# Shaping a minibinder against a DUF1840 protein

A phenylalanine on a strand of the target, a DUF1840 domain-containing protein from Chromatiales, offers its aromatic ring to two helices of a 78-residue minibinder. The site also includes exposed strand backbone, the target's N-terminus and a helix bearing an arginine.

Target sequence: MLVTFHSKDSASVTLFGQVAVQLLHMMGHSGKVPGALYAEDVAKHLASLQEKMQYWPEESIMAKTGHSPDSSVSLHHRALPLMELLQKAVAGQSNVSWDKG

Starting binder: NNNEELEEGLRMLELVRKAIKTQFKVYVLLYKKGKMSAREIIRFLFNEVKKEGVIPPSMDKELLKLIIEIAKQIEAAA

Computed backbone of the complex, before any changes:
């Protein structure tokens, strides 16, 4: 599935479902789709994600060409657009929601 | 029912475009630094999309065409 995140303070962010569910778990959420965070809760979920990302082992981008595609793009890179959306939502005191498209 | 499946497949292709374009700057960086070739990016993205199970095998050519188009945009942006 594909998952799209929405906030009033930024453009929507669409992620592959495997990545989206993993990031939601790192935020301390169940990973259920669809879902939402109230604006007052966004900061704590962002802080959880930031902490978990800080300890996430960085995968090698130099994995063999075409042989290990999952290791070619790090979770840190994949998380950046969602983290930006959450940061802007905290600053703007906005709810965040997500759905299957 | 066949029209419904085609319309859903086309809708899914547009969502796939959005998901890939969300990471566009990352792919440009990886390409520019020589970390991934255009062919490697195409293969990676095709496999990632097929893992999501949202594109039927009957639309694999359309999916590949979409990914090649994006790879050309990555090359042009680098």
């Amino acid at each position: 599935m594909l998952v799209t995140f929405h906030s009033k303070d930024s453009a929507s962010v669409t992620l592959f479902g495997q990545v989206a569910v993993q990031l939601l778990h790192m935020m301390g959420h169940s990973g259920k789709v669809p879902g939402a965070l109230y604006a007052e809760d966004v900061a704590k979920h962002l802080a959880s994600l930031q902490e978990k990302m800080q300890y996430w082992p960085e995968e090698s981008i130099m994995a063999k060409t075409g042989h290990s595609p999952d290791s070619s793009v790090s979770l840190h890179h994949r998380a950046l657009p969602l983290m930006e959306l959450l940061q802007k939502a905290v600053a703007g005191q906005s709810n965040v929601s997500w759905d299957k498209g | 029912n066949n029209n419904e499946e085609l319309e859903e497949g086309l809708r899914m292709l547009e969502l796939v475009r959005k998901a890939i374009k969300t990471q566009f700057k990352v792919y440009v960086l990886l390409y520019k630094k020589g970390k991934m070739s255009a062919r490697e990016i195409i293969r990676f993205l095709f496999n990632e999309v097929k893992k999501e199970g949202v594109i039927p095998p009957s639309m694999d050519k359309e999916l590949l065409k979409l990914i090649i188009e994006i790879a050309k945009q990555i090359e042009a942006a680098a």

That ring, target Phe16, meets binder Ala19 from helix 1 and Glu48, Val49 and Glu52 from helix 2. Each mutant is made from, and compared with, the best design so far, called the template. All structures and binding outcomes here are computed predictions, and none has been measured.

## 1. A19S/K51S/E52Y

Predicted affinity is much lower with A19S/K51S/E52Y. In the template, binder Glu52 hydrogen bonds to the backbone of target Met1, Gly17 and Gln18, while binder Lys51 only grazes the site. Tyrosine probably cannot reproduce those bonds, and serine puts a hydroxyl beside target Phe16. The mutant has no reliable pose in which to check either idea.

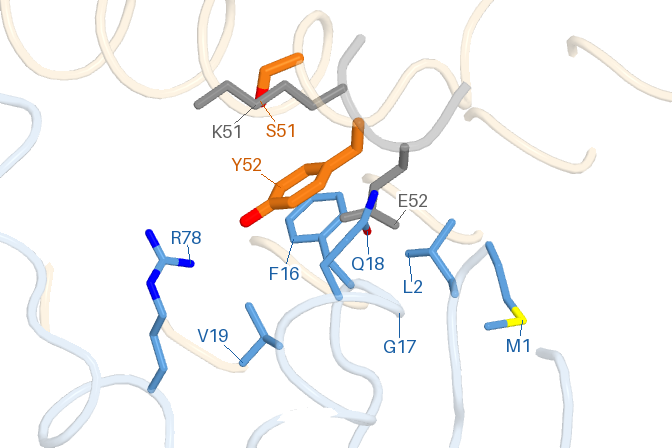
E52Y and K51S near target Met1, Phe16, Gly17 and Gln18, with old side chains gray, new ones orange and target residues blue. Each close-up shows one of several predicted models, with close polar atoms joined by dashes; the discussion ignores those that don't recur across predictions.

## 2. V26S/R43A/V49Y

V26S/R43A/V49Y lowers predicted affinity sharply. Binder Val26 normally rests on target His77 and binder Val49 on target Phe16, while the binder's Arg43 has no lasting partner. Serine may give up useful nonpolar surface and tyrosine may crowd the ring, though the mutant's placement is uncertain.

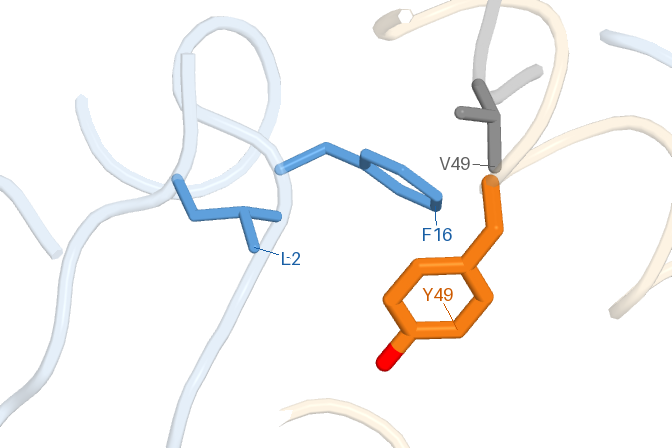
V49Y beside target Leu2 and Phe16.

## 3. K18H/M36R/E52N

With K18H/M36R/E52N, predicted affinity falls far below the template's. Binder His18 gains hydrogen bonds to target Ser12 and Thr14, but Arg36, in a binder loop, loses most of methionine's contact with target Ser72 and Val73. The shorter binder Asn52 still bonds to target Met1, but no longer to Gly17 or Gln18. These losses plausibly outweigh the gains.

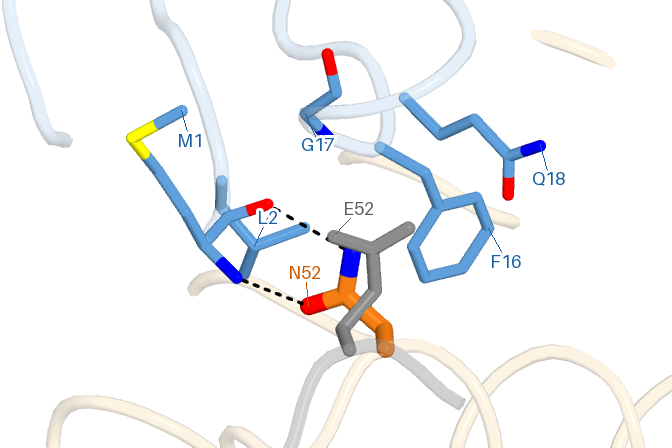
E52N with target Met1, Phe16, Gly17 and Gln18.

## 4. A19M/T22I/Q23S

The helix 1 mutations A19M/T22I/Q23S give much lower predicted affinity, and no dependable pose. In the template, binder Thr22 and Gln23 hydrogen bond to the backbone of target Thr14 and Arg78, respectively. Isoleucine lacks a hydroxyl, serine may be too short, and methionine may overfill alanine's space against target Thr14 and Phe16.

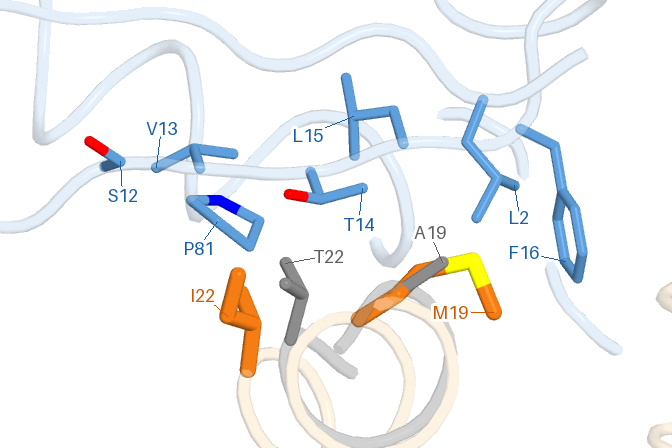
A19M and T22I facing target Thr14, Phe16 and Pro81.

## 5. V16F/M36L/E52I

Predicted affinity drops steeply for V16F/M36L/E52I. Binder Val16, which touches target Leu2, becomes much bulkier, while the loop mutation is conservative. Isoleucine at binder position 52 cannot make glutamate's side-chain hydrogen bonds. That is a likely cost, but the mutations are not separated and the complex cannot be modelled with confidence.

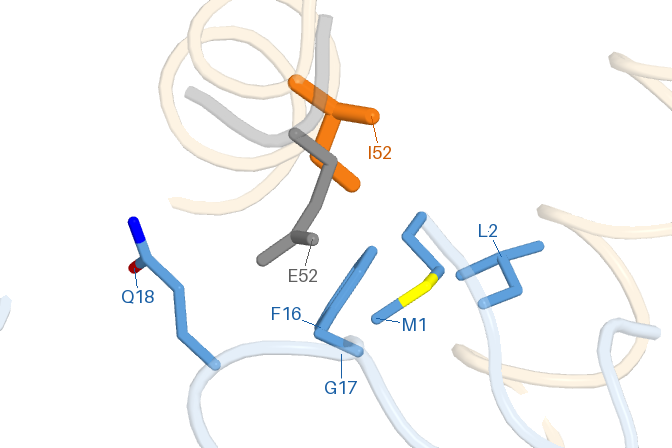
E52I near target Met1, Phe16, Gly17 and Gln18.

## 6. A19Y/R43T/F44Y

A19Y/R43T/F44Y has far lower predicted affinity. Both new tyrosines hydrogen bond to target Arg78, and binder Tyr19 spreads onto target Leu2 and Leu15, while binder Thr43 stays unengaged. However, binder Val49 leaves target Phe16, and binder Glu52 loses its bonds to target Met1. The large ring at position 19 may wedge helix 2 away, so that new contacts displace more valuable ones.

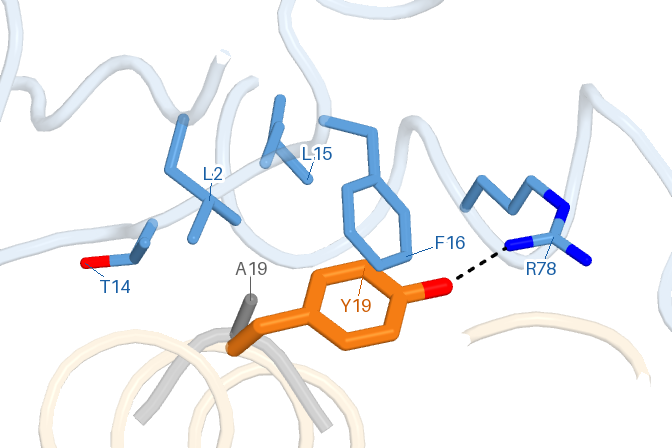
A19Y among target Leu2, Thr14, Leu15, Phe16 and Arg78.

## 7. A19V/F44D/E52R

A large fall in predicted affinity follows A19V/F44D/E52R, with no trustworthy pose. Aspartate puts a charge where binder Phe44 covered target Val73, and arginine reverses the charge beside the target's N-terminus. Valine adds branching close to target Phe16. Any of these could be responsible.

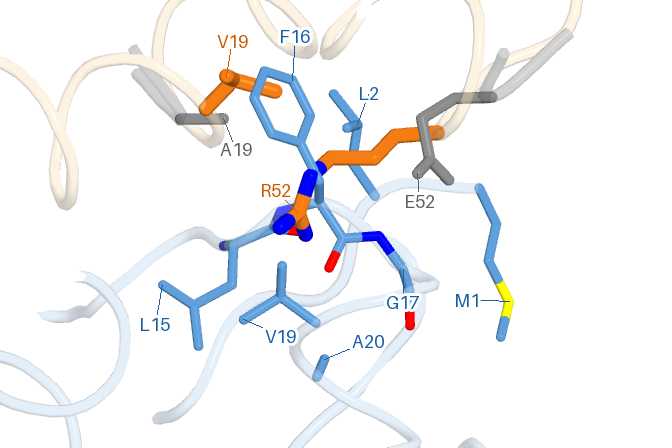
E52R and A19V laid onto the template's pose, near target Met1, Leu15, Phe16 and Gly17.

## 8. V26I

V26I leaves predicted affinity about the same. Isoleucine lies against target His77 just as valine does, and its extra carbon finds no new partner. The starting design remains the template.

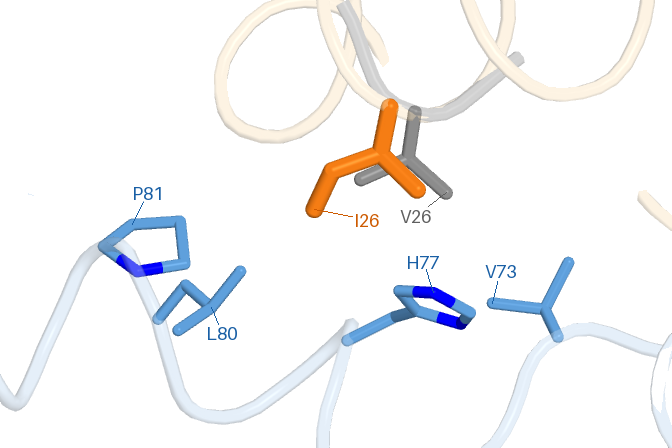
V26I beside target Val73, His77 and Pro81.

## 9. T22N/Q23E

Predicted affinity is higher with T22N/Q23E, which becomes the template. Binder Asn22 keeps the bond to the backbone of target Thr14 and touches Val13 as well as Pro81. Binder Glu23 trades a hydrogen bond to the backbone of target Arg78 for a salt bridge with its side chain, and reaches target Phe16. Elsewhere, binder Glu48 gains a bond to target Gln18. Charge pairing is an appealing explanation, although neither mutation is tested alone.

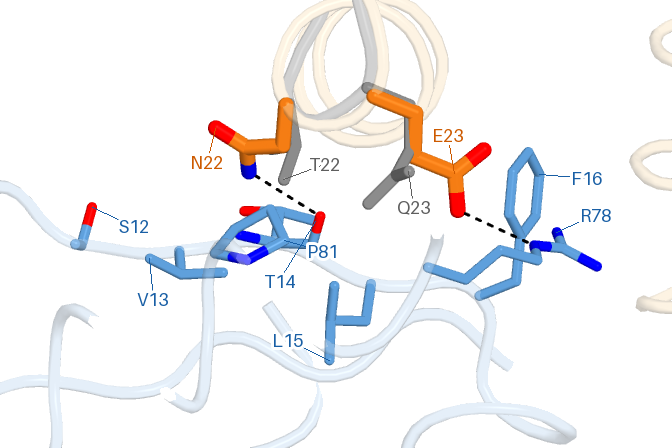
T22N and Q23E with target Val13, Thr14, Phe16, Arg78 and Pro81.

## 10. A19Q

On its own, A19Q makes predicted affinity much lower and leaves the pose unresolved. The template's Ala19 nestles against target Thr14, Leu15 and Phe16, apparently with little room to spare. Mutants carrying serine, methionine, tyrosine or valine here also fare badly, albeit with other mutations, which suggests a need for a side chain both small and nonpolar.

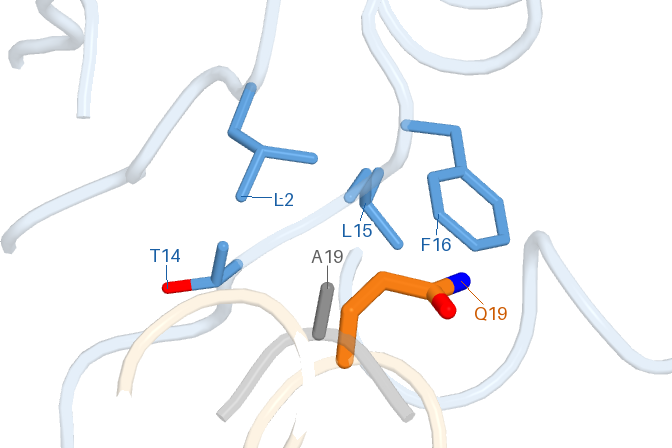
A19Q against target Leu2, Thr14, Leu15 and Phe16.

## 11. L10E/N22H/V26I

L10E/N22H/V26I raises predicted affinity, and all three mutations are carried forward. Binder His22 retains the bond to the backbone of target Thr14 and now also leans on that residue. Binder Ile26 extends from target His77 to Arg78, and binder Leu30 meets target Ser72. The binder's Glu10 makes no persistent contact, so contacts cannot explain any part it plays. V26I was neutral earlier, so any benefit from it would seem to depend on its neighbours.

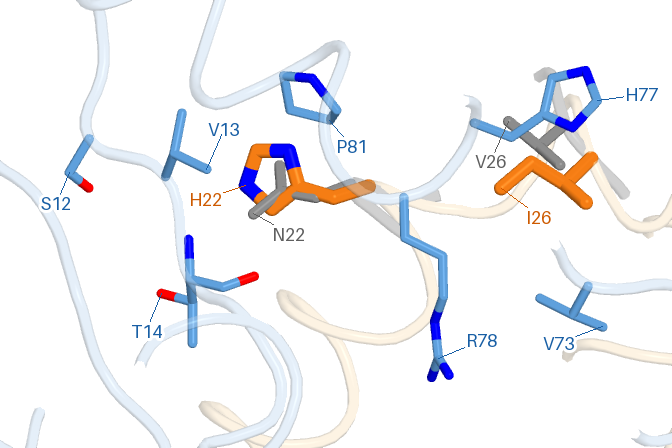
N22H and V26I near target Val13, Thr14, His77, Arg78 and Pro81.

## 12. K18A

Predicted affinity is lower after K18A. Both lysine and alanine merely brush target Thr14 in this template, so local contacts do not explain the result. Binder Val16 loses target Leu2 while binder Met36 gains target Ser72, perhaps reflecting a small shift in how the binder sits.

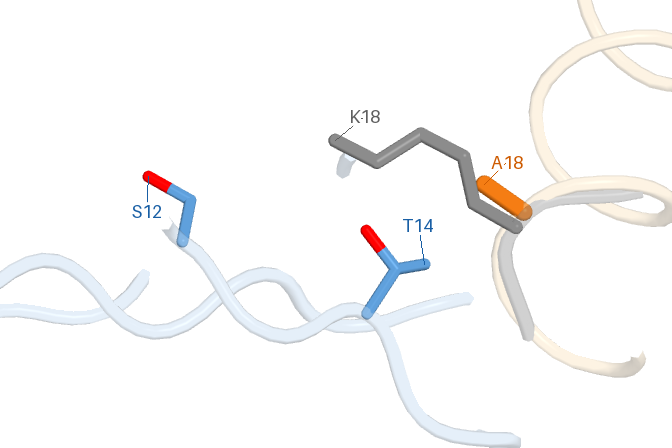
K18A beside target Ser12 and Thr14.

## 13. I26A

The single mutation I26A lowers predicted affinity. Alanine still touches target His77 but cannot reach Arg78, and binder Met36 and Phe44 lose target Pro69 and Asp70, respectively. A larger aliphatic side chain here seems to help seat the binder along the helical side of the site.

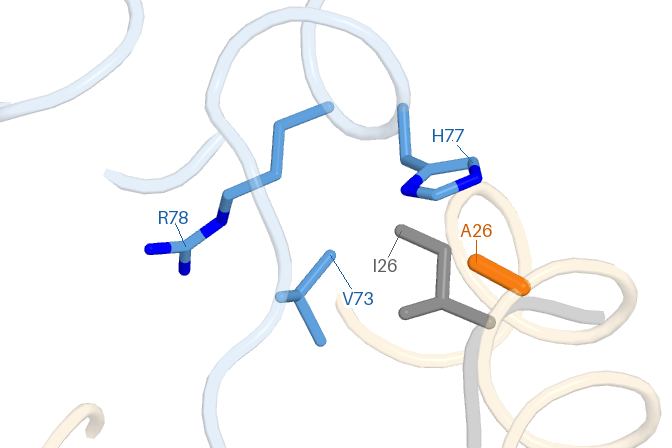
I26A with target Val73, His77 and Arg78.

## 14. H22N

With H22N, predicted affinity is essentially unchanged, and the template keeps histidine. Asparagine preserves the hydrogen bond to the backbone of target Thr14 but sheds the close fit against Val13, Thr14 and Pro81. That fit appears to matter little, and histidine is probably not the main source of the gain in mutant 11.

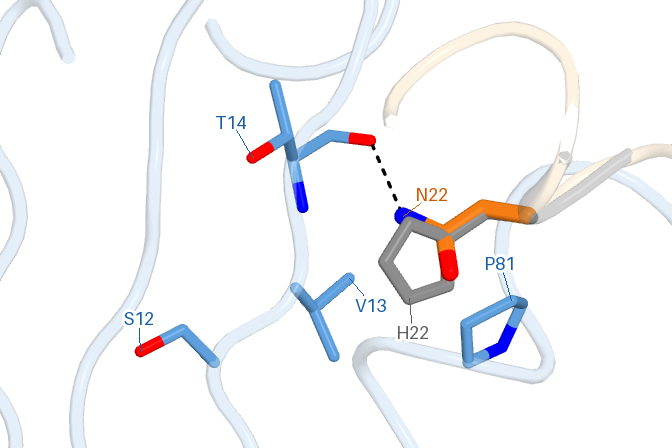
H22N near target Val13, Thr14 and Pro81.

## 15. H22D

H22D gives higher predicted affinity and joins the template. Aspartate keeps only the bond to the backbone of target Thr14, and binder Ala19 and Glu23 lose touch with target Leu15 and Phe16, respectively. Meanwhile, binder Lys18 now hydrogen bonds to target Ser12. Since the similarly sized asparagine brought no gain, charge may be the difference: a carboxylate accepts hydrogen bonds well and could orient the lysine one helical turn away.

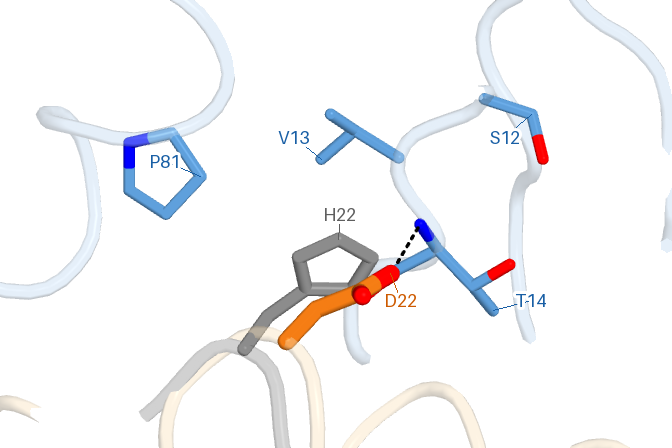
H22D with target Ser12, Val13, Thr14 and Pro81.

## 16. I26E/E48D/E52D

For I26E/E48D/E52D, predicted affinity is far lower and no convincing pose emerges. Glutamate replaces a nonpolar contact with target His77 and Arg78. Both aspartates keep their charge but lose reach, which may break the salt bridge from binder position 48 to target Arg78 and the backbone bonds made from position 52.

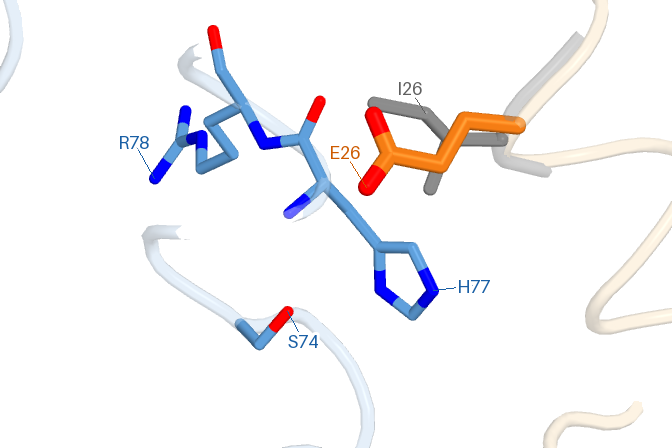
I26E laid onto the template's pose, beside target Ser74, His77 and Arg78.

## 17. D22P/E48V

D22P/E48V sends predicted affinity much lower. Binder Pro22 touches target Pro81 but forfeits the bond to Thr14, and binder Lys18 lets go of target Ser12. Proline may also distort helix 1. Binder Val48 stays on target Phe16 but cannot pair with Arg78. Both helices thus lose polar links, and their shares of the cost cannot be separated.

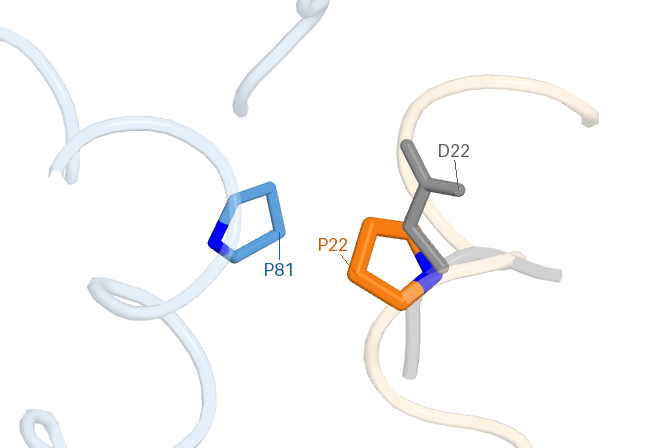
D22P near target Pro81, with the old binder laid onto the new pose.

## 18. K18A/V49T

K18A/V49T has lower predicted affinity than the template. Alanine removes binder Lys18's hydrogen bonds to target Ser12 and most of its contact with Thr14. Binder Thr49, shaped like valine but more polar, only skims target Phe16, and binder Glu48 slips off that ring too. K18A was already unfavorable in an earlier template, so threonine's own effect is uncertain.

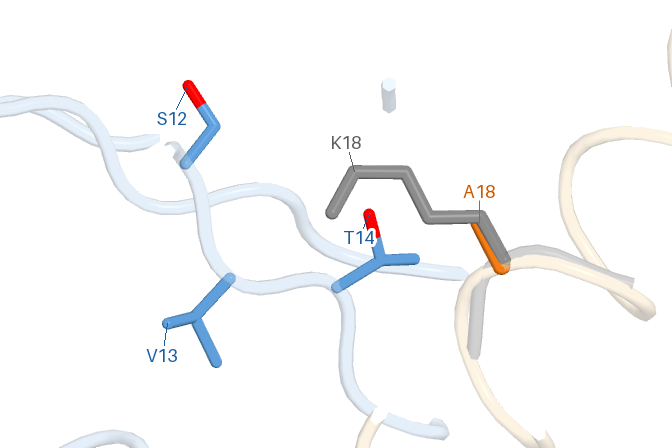
K18A alongside target Ser12, Val13 and Thr14.

## What this target wants from a binder

The best design is mutant 15, which carries L10E/T22D/Q23E/V26I relative to the start. Its predicted affinity is much higher than the starting design's, and its interface is modelled with confidence.

Final binder: NNNEELEEGERMLELVRKAIKDEFKIYVLLYKKGKMSAREIIRFLFNEVKKEGVIPPSMDKELLKLIIEIAKQIEAAA

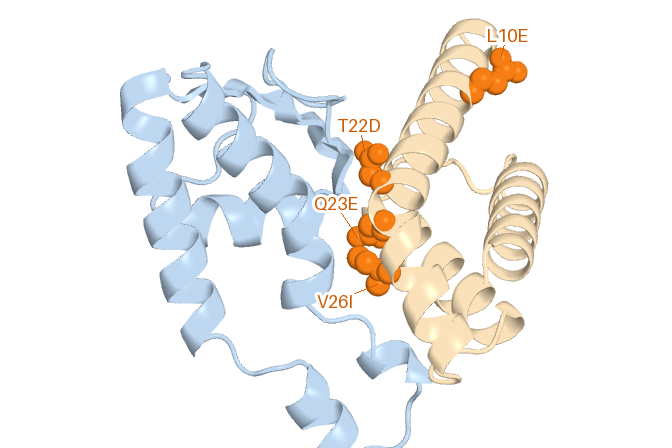
The final complex, with the target pale blue, the binder pale orange and side chains that differ from the start as orange spheres.

The predictions favor a compact nonpolar centre over target Phe16, formed by binder Ala19 and Val49. Around it, binder Leu15, Val16 and Val54 cover the target's N-terminal residues, and binder Leu30 and Phe44 cover target Val73. Binder position 26 is best served by a branched aliphatic side chain, such as isoleucine, against target His77 and Arg78.

They also favor polar side chains of suitable length. Binder Asp22 bonds to the backbone of target Thr14, and binder Lys18 to target Ser12. Binder Glu23 and Glu48 pair with target Arg78, while binder Glu52 holds the backbone of target Met1, Gly17 and Gln18.

The clearest things to avoid in the binder are enlarging Ala19 and trimming Lys18 or Ile26 to alanine. The predictions also discourage replacing Glu48, Val49 or Glu52, or putting proline at position 22, although that evidence comes only from combined mutations.